Nanobody variants against an arsenical resistance operon repressor

The nanobody covered a mostly helical surface of the arsenical resistance operon repressor from Gammaproteobacteria. One part comprised the target's N-terminal tail and the helix after it, and the other was a later helical stretch where alanine and methionine lay among charged side chains. All structures and outcomes here were predicted by computer, and none was tested in the laboratory.

Target sequence: MSLLPLQLFKNLADETRLGIVLLLKARGELCVCDLCTALAQSQPKISRHLAMLRESGLLRDRKQGKWVHYRLSPQMPAWAAQVIEQAWLSQQDDVRLMISRLTDGPGCR

Starting nanobody: QLQLVESGGGLVQAGGSMRLSCAASRNIEYYVVGWHRQAPGKQRELVAKIIEGIPYYADSVKGRFTISRDNTKNTVYLQMNSLKVEDTAVYYCAARELPREPTYWGQGTQVTVSS

Predicted complex (target, then binder):
Amino acid sequence: MSLLPLQLFKNLADETRLGIVLLLKARGELCVCDLCTALAQSQPKISRHLAMLRESGLLRDRKQGKWVHYRLSPQMPAWAAQVIEQAWLSQQDDVRLMISRLTDGPGCR
Amino acid sequence: QLQLVESGGGLVQAGGSMRLSCAASRNIEYYVVGWHRQAPGKQRELVAKIIEGIPYYADSVKGRFTISRDNTKNTVYLQMNSLKVEDTAVYYCAARELPREPTYWGQGTQVTVSS
Repeated sequence: MSLLPLQLFKNLADETRLGIVLLLKARGELCVCDLCTALAQSQPKISRHLAMLRESGLLRDRKQGKWVHYRLSPQMPAWAAQVIEQAWLSQQDDVRLMISRLTDGPGCR
Repeated sequence: QLQLVESGGGLVQAGGSMRLSCAASRNIEYYVVGWHRQAPGKQRELVAKIIEGIPYYADSVKGRFTISRDNTKNTVYLQMNSLKVEDTAVYYCAARELPREPTYWGQGTQVTVSS
């Protein structure tokens, strides 16, 4: 199954999923608890949206220790990656605010 | 504990249409639900899935098949138009609750497309 523009835009037309994608664009890779902290959302809600994005082919996960880490899929089509980059450029201040909620403590790393 | 029952299969002429239904024994609103098929001598393949109202299709059926869901009836549909002989297969309903639950399968319904 190939990713179509409508599928990308429907996935991004949700505040939580858009926030996840922009945070991963900015940081490269984050675990579930970092995403919950940055978005100020519950883990069940974040985990459900992460699973949707993974099943849609937009994210890839890996397990590290007891935590699952996520990144944007390296197999994402170039056009989709460019859409996400442009959205990220328009939201840099909001993304920086979300990232500012994270600390370098012993969280899920 | 989740049970899925397919219906609507049968014999149809090439170029014809058919609608498959999959009735779930409980609410499937937060499940990834889809249709797979297995033709004789081939491996089971994904045909279509729907993730929170967003449909996805195999390239071989895109434009001809439509997946939909009625959460009030706990039912998933596959509308198959412009059927071809190569669409002949046993069609299976599948559902998986996010994020990482196992997949539940129906027993399958035969679709046979004659020329």

Residues were numbered sequentially along each chain, without an antibody numbering scheme. At the start, the binder's CDR2 reached both parts of the site, CDR1 lay against target Arg48, and CDR3 met the region around target Ala51 and Glu55. Each mutant was made from the incumbent, the best design up to that point, and compared with it.

G53D replaced a CDR2 glycine that had no steady contact with the target. Predicted binding went up, and the mutant became the incumbent. The new aspartate only grazed target Lys10. Attraction between their opposite charges may have helped, though so faint a contact did not settle the reason.

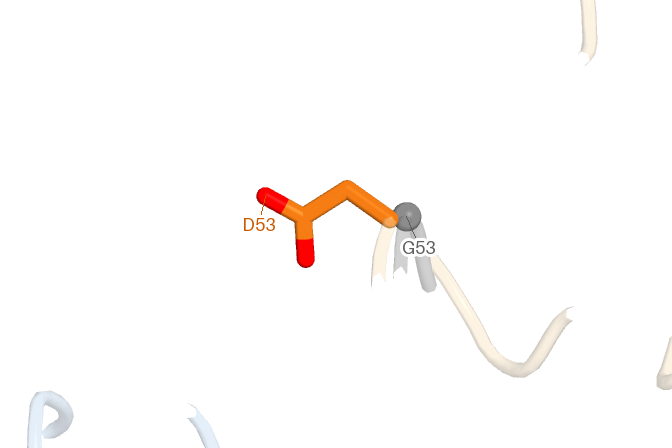
G53D, with the old residue in gray and the new in orange; target residues, blue in close-ups, were too distant to be drawn here. In every panel, a dashed line is a polar contact in that particular model; some don't hold up in repeat predictions, and the text doesn't count them.

I54V shortened a CDR2 isoleucine that rested against target Gln7, Lys10 and Asn11. Relative to the incumbent, modelled binding deteriorated sharply, and the swap was dropped. The binder could no longer be placed reliably. Valine is only one carbon smaller, which suggested that this patch needed the full reach of isoleucine.

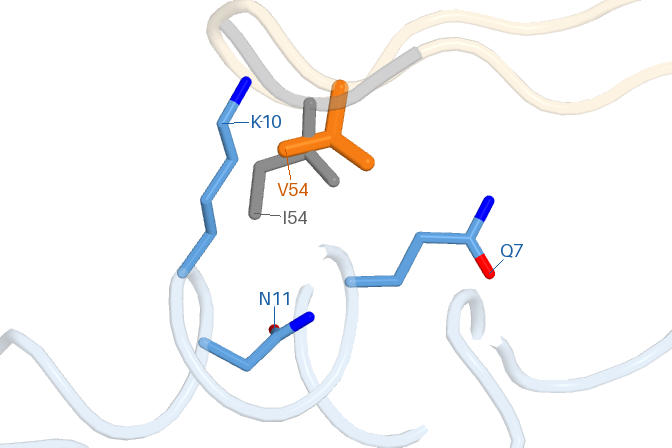
I54V beside target Gln7, Lys10 and Asn11.

L98N put an amide in place of the CDR3 leucine that lay on target Ala51 and Met52. With this swap, predicted affinity fell steeply, so leucine stayed. No dependable pose emerged. A polar side chain was probably a poor partner for these nonpolar residues.

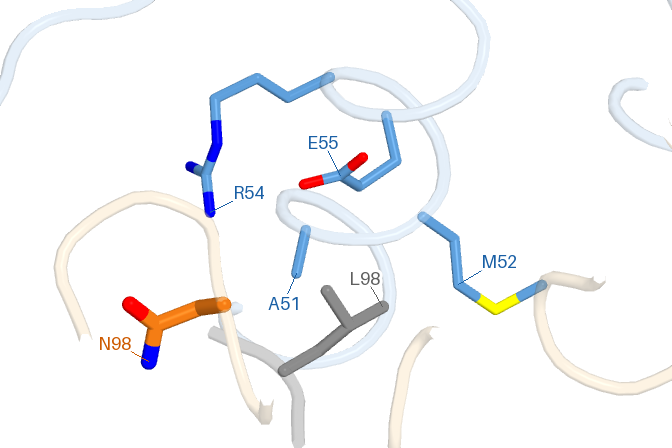
L98N with target Ala51, Met52, Arg54 and Glu55.

L98I exchanged the same leucine, on target Ala51 and Met52, for its isomer. The swap was predicted to render the binder less potent and was not kept. Isoleucine still touched both residues, but binder Glu52 lost a salt bridge to target Arg17. Branching nearer the backbone may have shifted the fit even though the side chain stayed hydrophobic.

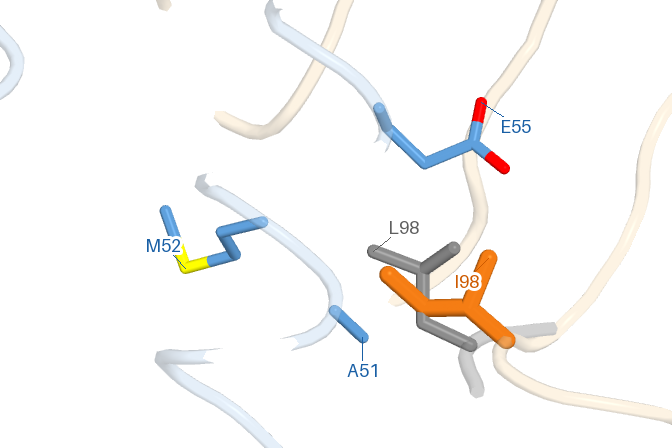
L98I with target Ala51, Met52 and Glu55.

D53W/R96K changed the CDR2 aspartate that grazed target Lys10 and the CDR3 arginine that formed a salt bridge with target Glu55. What the pair did was greatly reduce computed binding, and the incumbent stood. The pose became uncertain. Tryptophan's bulk or lysine's shorter reach could have been responsible, but their effects could not be separated.

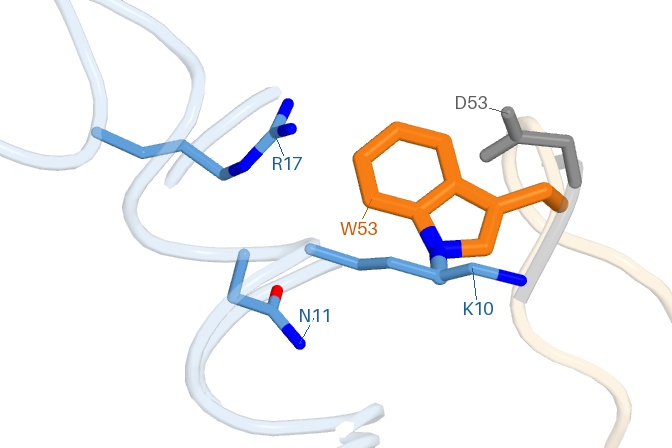
The D53W swap with target Lys10, Asn11 and Arg17.

Y56A/L98Y altered two loops. In CDR2, Tyr56 had lain against target Met1, Gln7 and Ser56 and hydrogen-bonded to Asn11 and Ser56, while in CDR3, Leu98 had covered target Ala51 and Met52. Predicted binding went far down, and neither swap was retained. There was no reliable complex to inspect. Alanine may have left a gap, tyrosine may have crowded the leucine's site, or both.

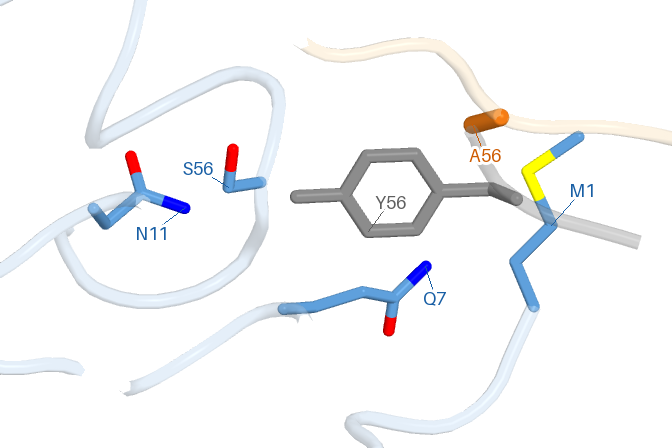
The Y56A swap with target Met1, Gln7, Asn11 and Ser56.

I51Y/R96K enlarged the CDR2 isoleucine that sat on target Met52 and Glu55, and again replaced the arginine paired with that glutamate. Modelled binding deteriorated severely against the incumbent, which remained in place. The mutant found no convincing pose. Crowding by the ring and a weakened salt bridge were both plausible, and this mutant alone could not distinguish them.

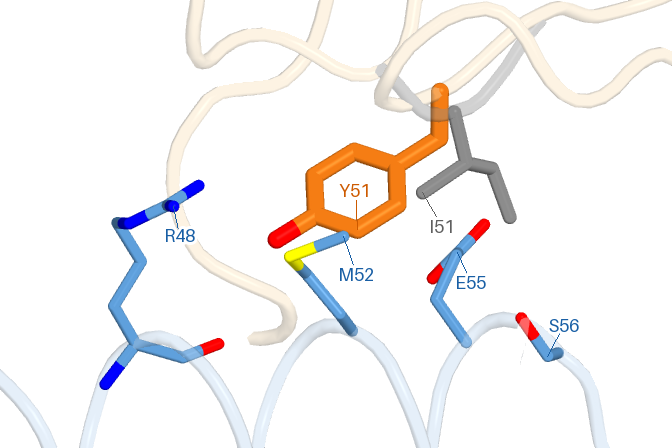
The I51Y swap, laid onto the earlier design's pose, with target Arg48, Met52, Glu55 and Ser56.

Y30D/Y57I replaced a CDR1 tyrosine that leaned on target Arg48 and a CDR2 tyrosine that just reached target Met1. With these swaps, predicted affinity rose, and both joined G53D in the incumbent. Binder Asp30 formed a salt bridge with target Arg48, while binder Ile57 brushed target Met1 and Gln7. The new charge pair offered a reasonable explanation, but neither swap was tried alone, so the gain belonged to the two together.

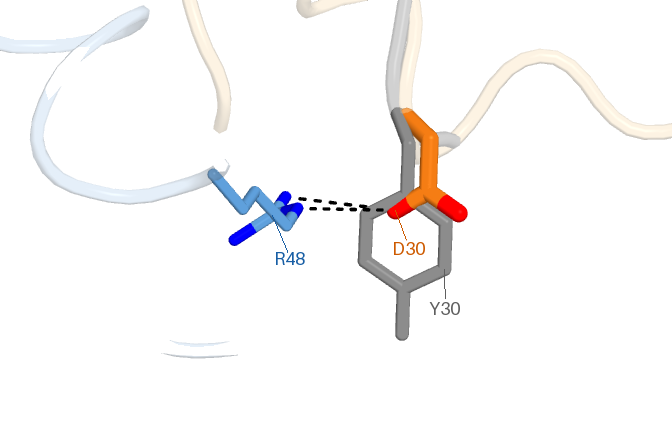
The Y30D swap beside target Arg48.

I51L moved the branch point of the CDR2 side chain resting on target Met52 and Glu55. It rendered the binder less potent in the prediction, and isoleucine was kept. Leucine touched the same residues, so the contacts did not explain the loss; a subtler mismatch of shape was possible.

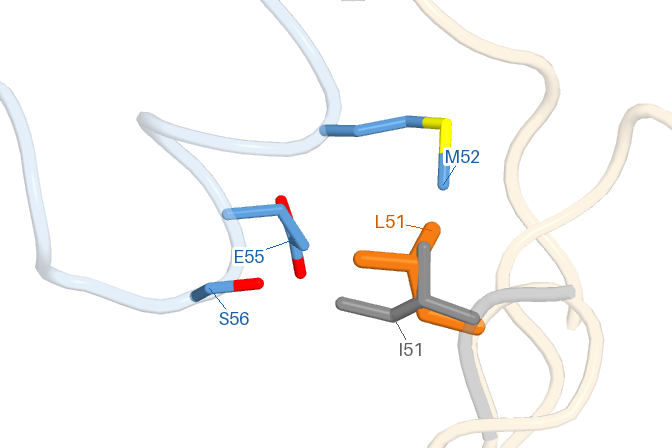
I51L with target Met52, Glu55 and Ser56.

E52K reversed the charge of a CDR2 glutamate that made a salt bridge to target Arg48 and lay against target Met52. Its effect was to reduce computed binding, and it was set aside. Lysine kept the methionine contact but lost the salt bridge. A positive charge probably suited the neighborhood of the target's arginine poorly.

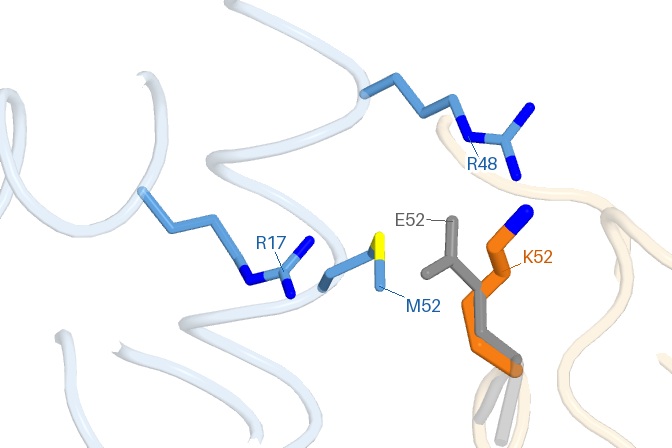
E52K with target Arg17, Arg48 and Met52.

I51Y, now on its own, put an aromatic ring where the binder's isoleucine met target Met52 and Glu55. Predicted binding went down sharply, leaving the incumbent unchanged. Again no trustworthy pose appeared, so tyrosine could do this damage without R96K. Together with I51L, the result suggested a snug site that fitted isoleucine, took leucine less well and lacked room for a ring.

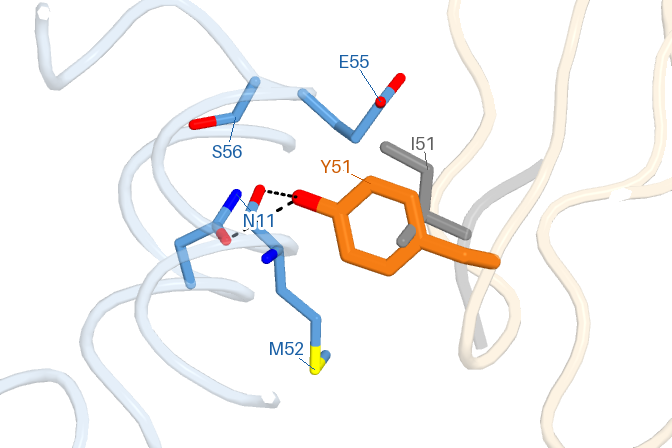
I51Y with target Asn11, Met52, Glu55 and Ser56.

P99T replaced a CDR3 proline that, in the incumbent, lightly touched target Ser47, Ala51 and Arg54. Modelled binding improved, and the swap was carried forward. Threonine made similarly faint contact with target Ser47, Arg48 and Ala51, and binder Tyr56 lost its hydrogen bond to target Ser56. These changes did not account for the gain. Freeing the backbone from proline's ring may have let the loop settle better.

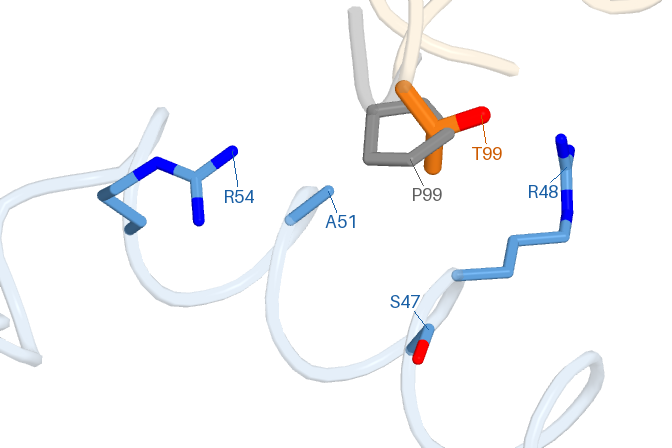
P99T with target Ser47, Arg48, Ala51 and Arg54.

I54Y/P55Q changed adjacent CDR2 residues: the isoleucine on target Gln7, Lys10 and Asn11, and the proline whose backbone hydrogen-bonded to that glutamine. With the pair, predicted affinity fell a long way, and both were discarded. The binder's position was left unresolved. Tyrosine may have been too large, or losing proline may have loosened the loop; neither cause was isolated.

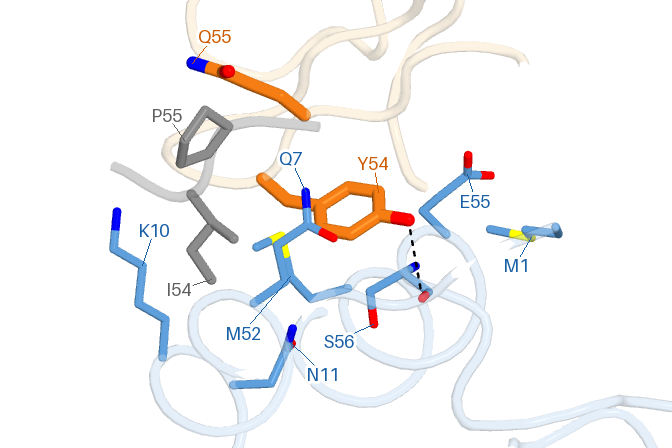
I54Y/P55Q with target residues including Gln7, Lys10 and Asn11.

Y56I removed the CDR2 tyrosine that by then lay against target Gln7 and Ser56 and hydrogen-bonded to target Asn11. The swap was predicted to leave the binder about equally potent, and the incumbent kept tyrosine. Isoleucine gave up the hydrogen bond but contacted target Met1, Gln7 and Ser56. Binder Lys49 shifted its packing from target Met1 to Glu55, and binder Asp59 settled against that methionine. The rearranged packing may have offset the missing bond.

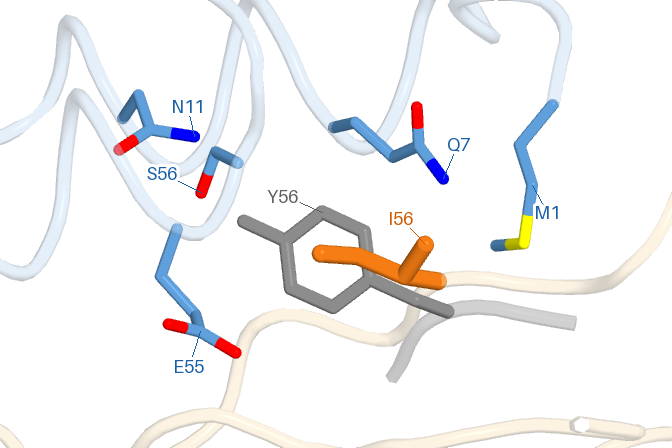
Y56I with target Met1, Gln7, Asn11, Glu55 and Ser56.

R96Q put a neutral residue in place of the CDR3 arginine paired with target Glu55. What it did was reduce predicted binding, so arginine stayed. Glutamine made no lasting contact with the target, although binder Tyr56 regained its hydrogen bond to target Ser56. That bond apparently did not make up for the salt bridge.

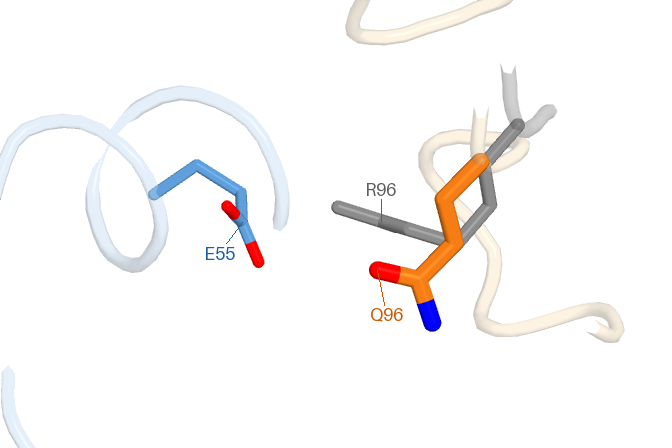
R96Q beside target Glu55.

I54Q/R96K replaced the CDR2 isoleucine on target Gln7, Lys10 and Asn11, along with the CDR3 arginine that bridged to target Glu55. Computed binding went down heavily, and the incumbent held. Glutamine touched target Gln7 and Lys10 but not Asn11, while lysine lost the salt bridge and sat near the like charge of target Arg54. Binder Ile51 also came off target Met52, binder Lys62 came off target Leu4, and a backbone hydrogen bond between binder Asp53 and target Lys10 disappeared. Either swap could have started this wider loosening.

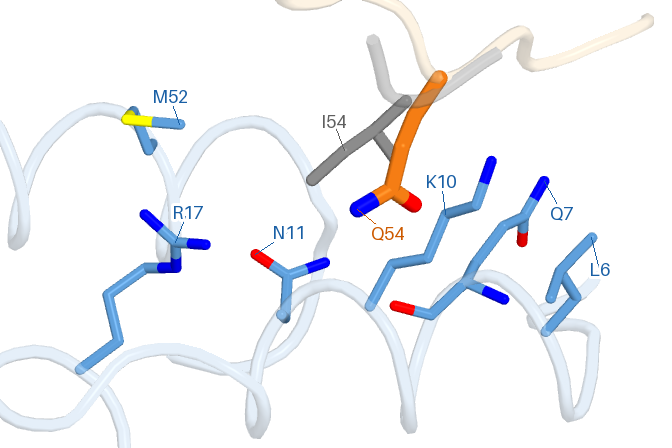
The I54Q swap with target residues including Gln7, Lys10 and Asn11.

The best design overall carried Y30D/G53D/Y57I/P99T. It was predicted to bind far better than the starting nanobody, and its interface was modelled with confidence.

Best design: QLQLVESGGGLVQAGGSMRLSCAASRNIEDYVVGWHRQAPGKQRELVAKIIEDIPYIADSVKGRFTISRDNTKNTVYLQMNSLKVEDTAVYYCAARELTREPTYWGQGTQVTVSS

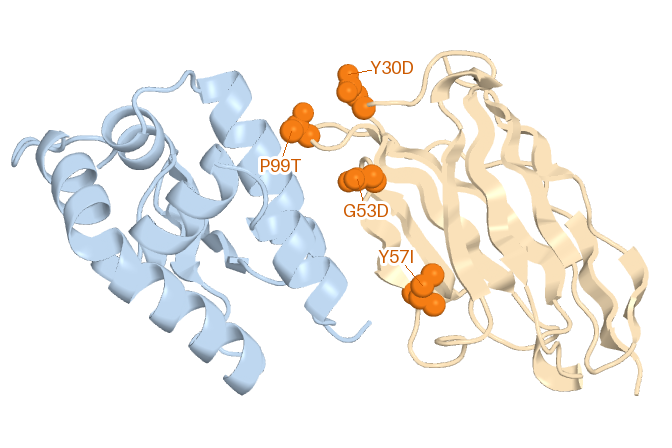
The whole final complex, with the target pale blue, the binder pale orange and the side chains that differed from the start as orange spheres.

The predictions favored a binder with closely fitted aliphatic side chains: Ile54 on target Gln7, Lys10 and Asn11, Ile51 on target Met52 and Glu55, and Leu98 on target Arg48, Ala51 and Met52. Around these they favored complementary charges, with binder Asp30 and Glu52 facing target Arg48, and binder Lys49 and Arg96 facing target Glu55. Of these binder residues, Lys49 was never varied, and Asp30 was assessed only alongside Ile57. At lightly contacting binder positions, aspartate was preferred to glycine at 53 and threonine to proline at 99. Position 56 accepted either tyrosine or isoleucine, suggesting that its packing mattered more than its ring.

The changes to avoid, by these predictions, were a shorter side chain at binder position 54, altered branching at 51 or 98, a bulky ring at 51, a polar residue at 98, a positive charge at 52 and loss of the arginine at 96.